# Improving a Binder to the Ferric Uptake Regulation Protein, Step by Step

The target is the ferric uptake regulation protein from Bacteria.

Target sequence: MQTEIEKLLKSKDLSLTSVRLAVLEVLHHHPHSDADTIYQHVKGEIATTSKQAIYNNLSALVEKGILREIKPKGSSSLYETRVNDNHHHLICRECQSVTDVACKSHAPCLHVDDQHGFEIDEAEIVFWGTCPSCSSTPNNQKGENA

Starting binder sequence: GSYVDIIVRAELADKNSGEELDVEMRLRARGPSGDVEGLRQDLKDYLEEYAKDYIIRSMTAEVRQ

The predicted pose of the binder on its target:
Amino acid sequence: MQTEIEKLLKSKDLSLTSVRLAVLEVLHHHPHSDADTIYQHVKGEIATTSKQAIYNNLSALVEKGILREIKPKGSSSLYETRVNDNHHHLICRECQSVTDVACKSHAPCLHVDDQHGFEIDEAEIVFWGTCPSCSSTPNNQKGENA
Amino acid sequence: GSYVDIIVRAELADKNSGEELDVEMRLRARGPSGDVEGLRQDLKDYLEEYAKDYIIRSMTAEVRQ
Repeated sequence: MQTEIEKLLKSKDLSLTSVRLAVLEVLHHHPHSDADTIYQHVKGEIATTSKQAIYNNLSALVEKGILREIKPKGSSSLYETRVNDNHHHLICRECQSVTDVACKSHAPCLHVDDQHGFEIDEAEIVFWGTCPSCSSTPNNQKGENA
Repeated sequence: GSYVDIIVRAELADKNSGEELDVEMRLRARGPSGDVEGLRQDLKDYLEEYAKDYIIRSMTAEVRQ
């Protein structure tokens, strides 16, 4: 059955390989995953998968504009299939949950009025904080009355 | 190479609650000859404007080529 992923790959002159499709499938269900997480999921499906094959696929997919790479300070890159739209990310430093954030709430919209002679490929804002769940850590803050 | 990444980071705290918030703003730019310093300064200025409602604990700006 032909999928939107297969159409996208063909439009970017990328071959359909089982590992490449699996990477995209994993990121469809688990956006904002790092390479190790993607590897573990793909290896569970394709036992012969290597870390090098995952890294090579991620690099190619980012280069072709199919994936966006998020590079948090002090941690591994994260990947997502949402590209070329105005959204930002909120990452919990404790549990690494990632939330897409529209630029109209507390997050500013990043605009580049003067490109200074460049072509701007990506503009991104990432926030790191602690989610309510992690802030109430070792116990549920209110849910347990035992 | 042909890409330039401009990255500005700040470690912030909410003035009222003290809650920590870190921010990273990134531009990926392409071109054979552009004004990298102009882009860096503009992105830094943008983050400073956002951050003026916070306590700024640190701020850095980085160019990667």

Every structure here, and every statement that a change strengthened or weakened binding, is a computer prediction and not a laboratory measurement.

## 1. E24Q + Y46F

The first step changed E24, on the binder's second strand, to glutamine, and Y46, on its first helix, to phenylalanine. It was predicted binding to the target that was assessed, and the variant bound far more strongly than the starting design, so it became the working design. Q24 kept E24's backbone pairing with the target's V126 and its contact with W128. F46 still rested on the target's P108 and L110, but lost the tyrosine's hydrogen bond to the backbone of C109. These contacts changed too little to explain so large a gain, and the two changes were not separated.

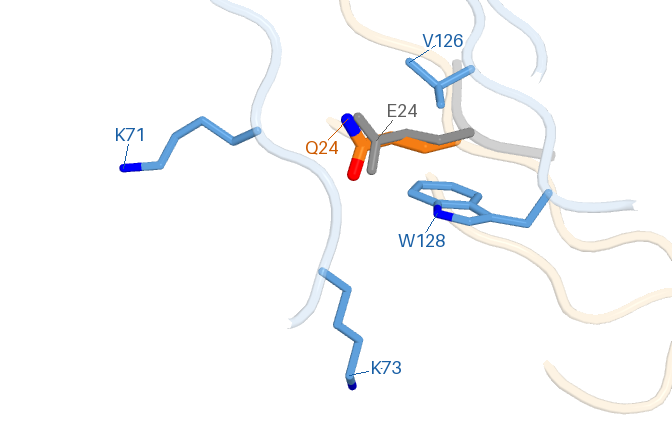
Close-up of E24Q with the target's K71, K73, V126 and W128; the old side chain is gray, the new one orange and the target's residues blue. These views use one predicted model apiece and draw its polar contacts as dashes; the text counts only contacts that most of the models share.

## 2. R30M + G34Q + L43F

This step changed R30 on strand 2, G34 in the loop after it, and L43 on helix 1. Predicted binding, given these three changes, dropped far below that of the working design, which stayed as it was. R30 had formed a salt bridge with the target's D121; M30 kept only the backbone pairing with E119. Q34 settled against F118, and F43 moved from L110 to I125. Methionine carries no charge to pair with D121, which probably contributed to the loss.

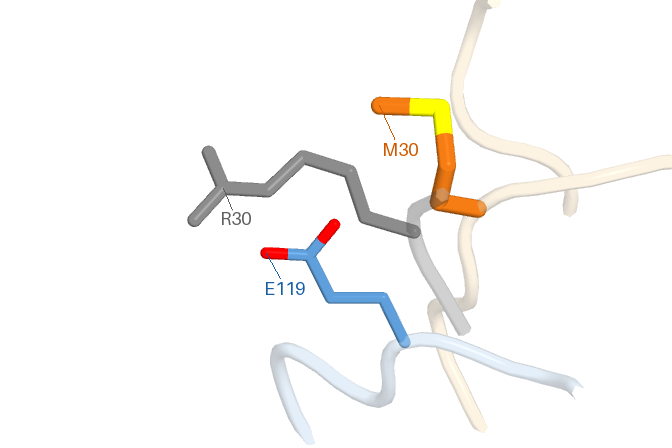
Close-up of R30M with the target's E119, the old binder laid onto the new pose.

## 3. E20R + Q24M + L39A

Two strand 2 residues, E20 and Q24, were changed along with L39 on helix 1. The affinity predicted for this trio trailed that of the working design by a wide margin, and the trio was dropped. R20 kept the backbone hydrogen bond to the target's R93 but placed a like charge beside it. M24 kept its pairing with V126 and its contact with W128. A39 still met H116 and F118 but no longer reached V112 or I120. The shorter alanine likely left part of that greasy surface uncovered.

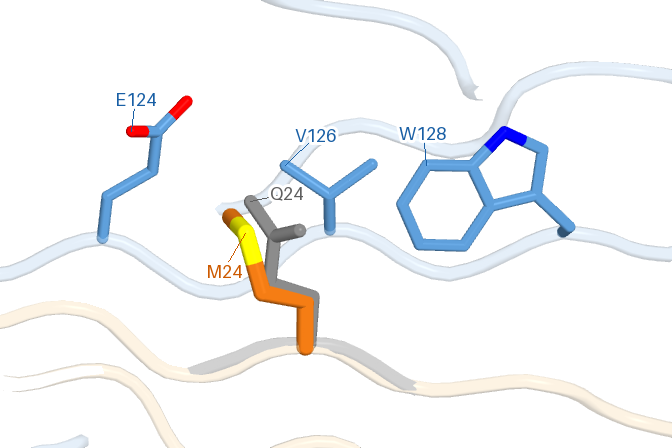
Close-up of Q24M with the target's E124, V126 and W128.

## 4. R9N + R26A + D35K

Here R9 on strand 1, R26 on strand 2 and D35 in the loop before helix 1 were changed. The variant was predicted to bind the target more strongly than the working design, and it took over that role. N9 rested on the target's K73, where R9 had made no steady contact. A26 kept the backbone pairing with E124 but gave up the arginine's salt bridge to it. K35 kept the backbone pairing with H116, though not D35's packing there. One possible help is that asparagine, unlike arginine, brings no like charge to K73, but the three changes were not tested apart.

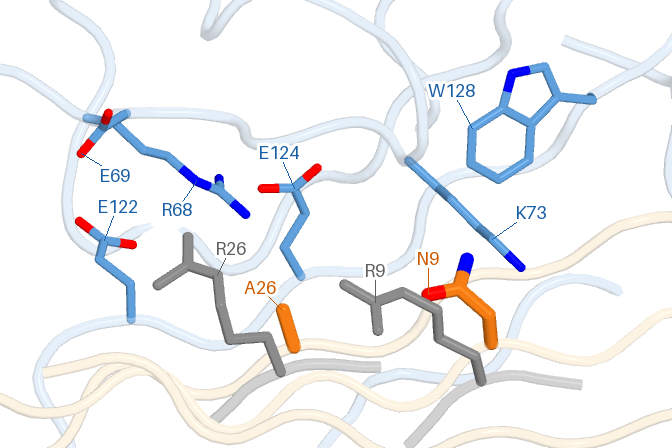
Close-up of R26A and R9N with the target's R68, E69, K73, E122, E124 and W128.

## 5. G38A + D42S

Both changes fell on helix 1, facing the target's H116. Predicted binding stayed about level, and the working design was kept. A38 retained the backbone hydrogen bond to H116 and added a contact with it. S42 kept D42's hydrogen bond to H116, gained another to the backbone of D114, and touched V112. In exchange, K35 lost its backbone pairing with H116, and L39 lost its contact there. These gains and losses may have roughly cancelled.

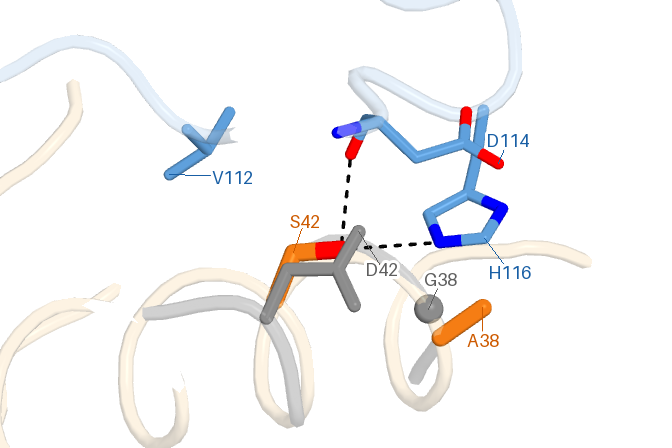
Close-up of D42S and G38A with the target's V112, D114 and H116.

## 6. S2R + A13V + D42S

This step combined S2R near the binder's start, A13V on strand 1, and D42S on helix 1. The predicted affinity about equaled that of the working design, which did not change. Neither R2 nor V13 made steady contact with the target. S42 again bonded to H116 and to the backbone of D114, while K35's backbone pairing with H116 was lost. With the two other changes away from the interface, a level result is unsurprising.

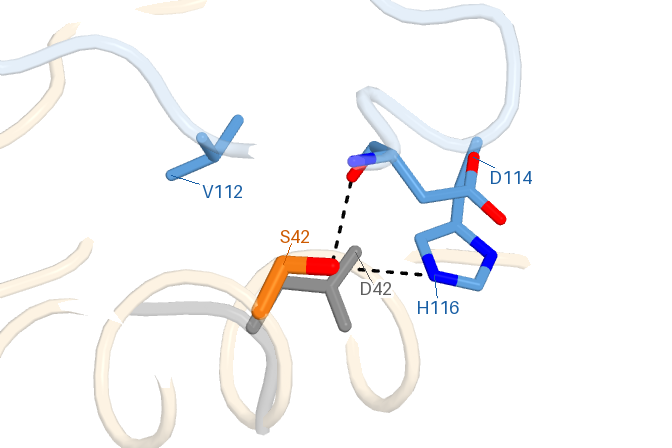
Close-up of D42S with the target's V112, D114 and H116.

## 7. N16K + G38A + D42S

N16K, in a loop, joined the helix 1 pair G38A and D42S. The variant was predicted to bind about as strongly as the working design, which stayed in place. Neither N16 nor K16 had a steady target contact. A38 and S42 made the same contacts with the target's V112, D114 and H116 as in step 5, and L39 lost its contacts with H116 and I120. The lysine's charge probably lay too far from the target to matter much.

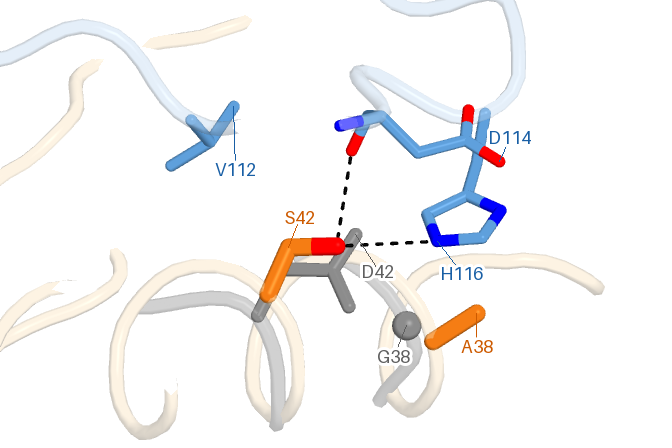
Close-up of D42S and G38A with the target's V112, D114 and H116.

## 8. Q24E + K35N + F46Y

This step changed Q24 on strand 2, K35 in the loop and F46 on helix 1. Predicted binding dropped far below that of the working design, and none of the changes was kept. Q24's side chain had bonded to the backbone of the target's K71 and K73 and rested on W128; E24 kept only the backbone pairing with V126. N35 gained packing on H116, and Y46 bonded to the backbone of C109 but left P108. The binder's D5 and R28 also lost salt bridges to K71 and E69. The lost contacts around Q24 plausibly contributed.

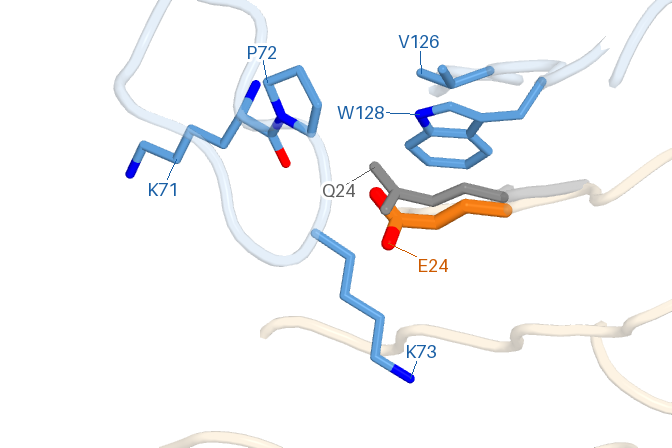
Close-up of Q24E with the target's K71, P72, K73, V126 and W128.

## 9. A26P + Y54S

A26 sits in the middle of strand 2, and Y54 on strand 3, away from the target. The affinity predicted for this pair trailed that of the working design by far, so the pair was discarded. A26 had paired with the target's E124 through its backbone. For the variant, no placement was reliable enough to read contacts from. Proline has no backbone N-H to offer, so it probably disturbed the strand.

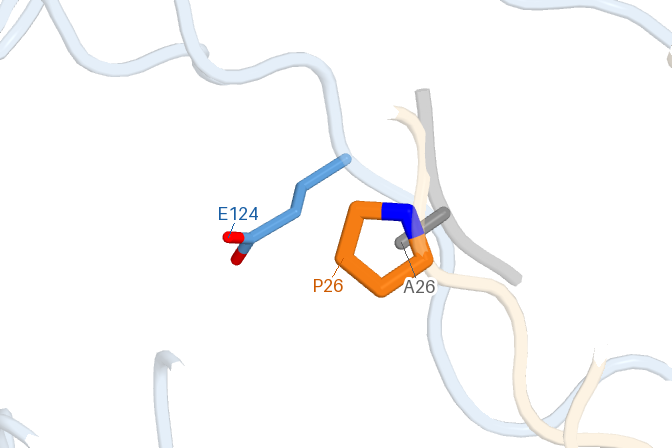
Close-up of A26P with the target's E124.

## 10. E19Q + L27Q + Y50E

E19 and L27 lie on strand 2, and Y50 on helix 1. The variant was predicted to bind the target far less strongly than the working design, which remained unchanged. E19 made no steady contact before or after. L27 had packed on the target's L110 and A123, but Q27 only brushed that area. E50 kept contact with P108 and lost F127. Putting polar and charged groups where greasy and aromatic ones had sat likely hurt.

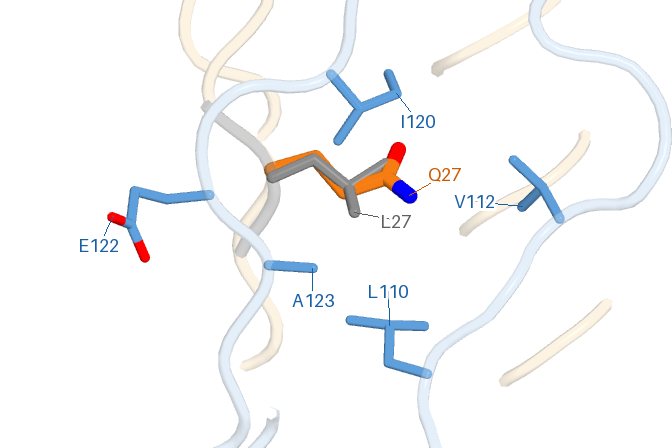
Close-up of L27Q with the target's L110, V112, I120, E122 and A123.

## 11. G34E + D42S

G34E, in the loop before helix 1, was paired with D42S. Predicted binding stayed about level with that of the working design, which was retained. G34 had only grazed the target's H116, G117 and F118, and E34 made no steady contact. S42 formed its hydrogen bonds to H116 and the backbone of D114, while K35 lost its pairing with H116. Losing so slight a contact at position 34 probably cost little.

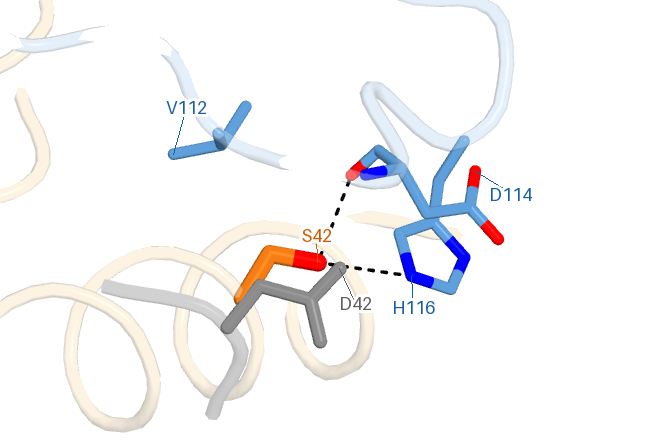
Close-up of D42S with the target's V112, D114 and H116.

## 12. G1R + V4A + A26I

G1 is the binder's first residue, V4 is on strand 1 and A26 on strand 2. The predicted affinity trailed that of the working design, and the variant was set aside. R1 touched nothing on the target. V4 had packed on F118, but A4 did not reach it. I26 kept the backbone pairing with E124 and also packed against that residue. Alanine's smaller side chain may explain part of the loss, though the effect of I26 cannot be separated.

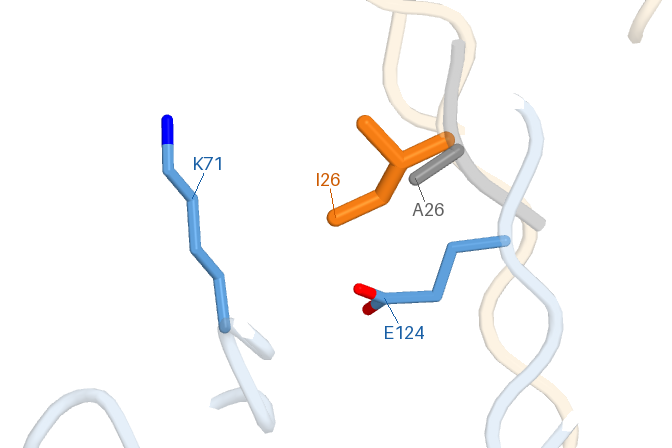
Close-up of A26I with the target's K71 and E124.

## 13. G1N + Q24E + R28H

This step changed G1 at the chain's start and Q24 and R28 on strand 2. The variant was predicted to bind far less strongly than the working design, which stayed as it was. N1 made no steady contact. E24 kept its place against the target's V126 and W128 but lost the bonds to the backbone of K71 and K73. H28 kept the backbone pairing with D121 and E122 but lost the arginine's salt bridge to E69. Histidine is a weaker partner for an acid than arginine, a likely part of the drop.

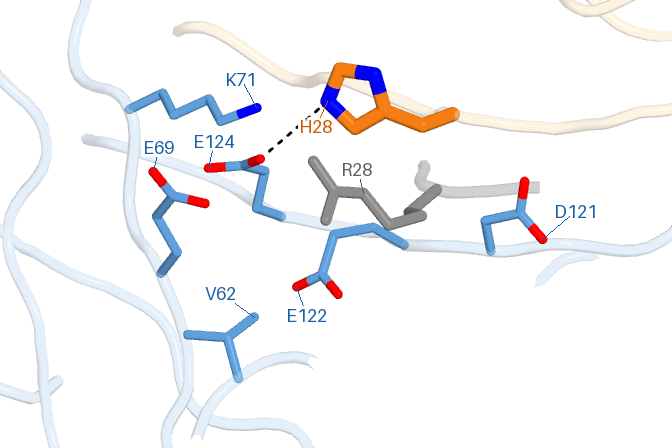
Close-up of R28H with the target's V62, E69, K71, D121, E122 and E124.

## 14. E20D + R28A + F46H

Two strand 2 residues, E20 and R28, changed together with F46 on helix 1. Predicted binding dropped, and the working design was kept. D20 gained a backbone hydrogen bond to the target's R93. A28 kept its backbone pairing but lost the salt bridge to E69. H46 held on to L110 and lost P108. Alanine has no charge to offer E69, which may account for some of the loss.

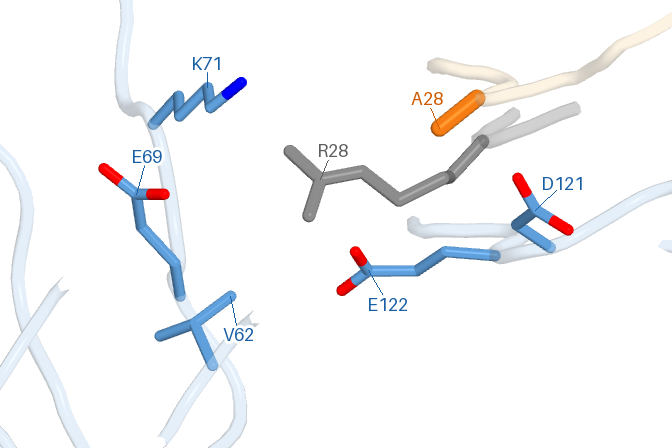
Close-up of R28A with the target's V62, E69, K71, D121 and E122.

## 15. E19Q + L39S

E19 is on strand 2 and L39 on helix 1. The affinity predicted for this pair trailed that of the working design by far, and neither change was adopted. Position 19 again had no steady target contact. L39 had packed on the target's Q115, H116, F118 and I120; S39 only brushed Q115 and H116. A small polar serine probably cannot replace leucine's greasy cover.

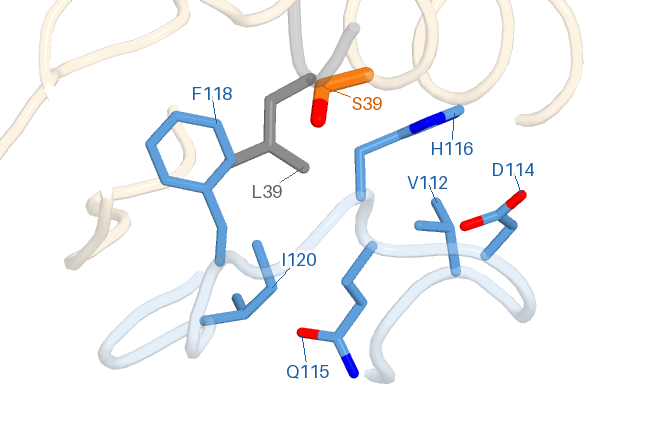
Close-up of L39S with the target's V112, D114, Q115, H116, F118 and I120.

## 16. G38A + D42S + R64F

The helix 1 pair G38A and D42S returned, now with R64F on strand 3. The variant was predicted to bind the target more strongly than the working design, and it replaced it. A38 and S42 made the same contacts with V112, D114 and H116 as before. Because that pair alone had left predicted binding about level in step 5, the comparison points to R64F. Yet R64 had only grazed the target's K71, and F64 made no steady contact, so the contacts do not explain the gain.

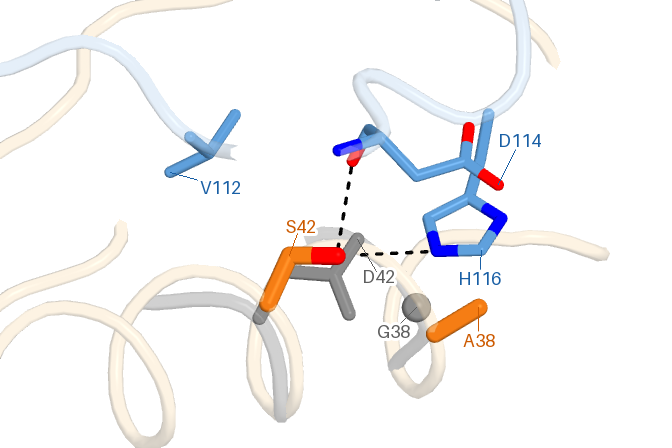
Close-up of D42S and G38A with the target's V112, D114 and H116.

## The final design

The design from step 16 was the overall best, predicted to bind far more strongly than the starting one.

Final binder sequence: GSYVDIIVNAELADKNSGEELDVQMALRARGPSGKVEALRQSLKDFLEEYAKDYIIRSMTAEVFQ

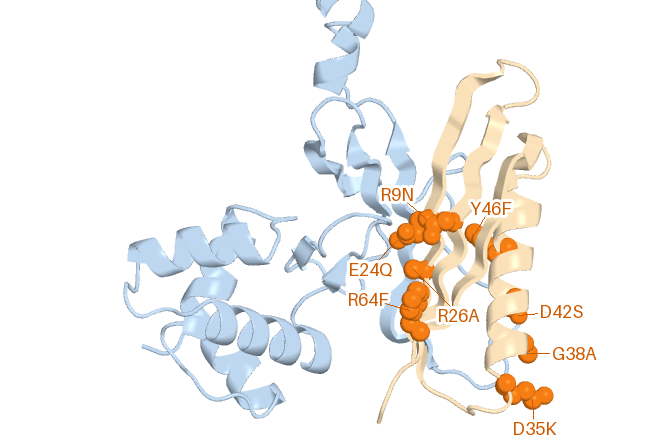
The whole final complex, with the target pale blue, the binder pale orange, and the side chains that differ from the start shown as orange spheres.

## What this target wants from a binder

The predictions favor a binder whose second strand pairs, backbone to backbone, with the target's strand from E119 to W128. Along it, position 24 favors a neutral, polar glutamine that can reach the backbone of K71 and K73; glutamate and methionine there both appeared in much weaker combinations. Position 26 favors alanine over proline or, less surely, isoleucine. Position 27 favors a greasy leucine, and positions 28 and 30 favor arginines facing the acidic E69 and D121.

On helix 1, leucine at position 39 looks important, since alanine and serine there both came with large losses. Phenylalanine at 46 and tyrosine at 50 suit the surface around P108. Position 42 accepts aspartate or serine about equally.

The predictions advise against a positive charge beside R93, polar groups in the greasy patch around L110, and proline in the pairing strand. Most of these changes were tried in company, so each lesson is a lead and not a proven rule. The benefit of phenylalanine at position 64 remains unexplained.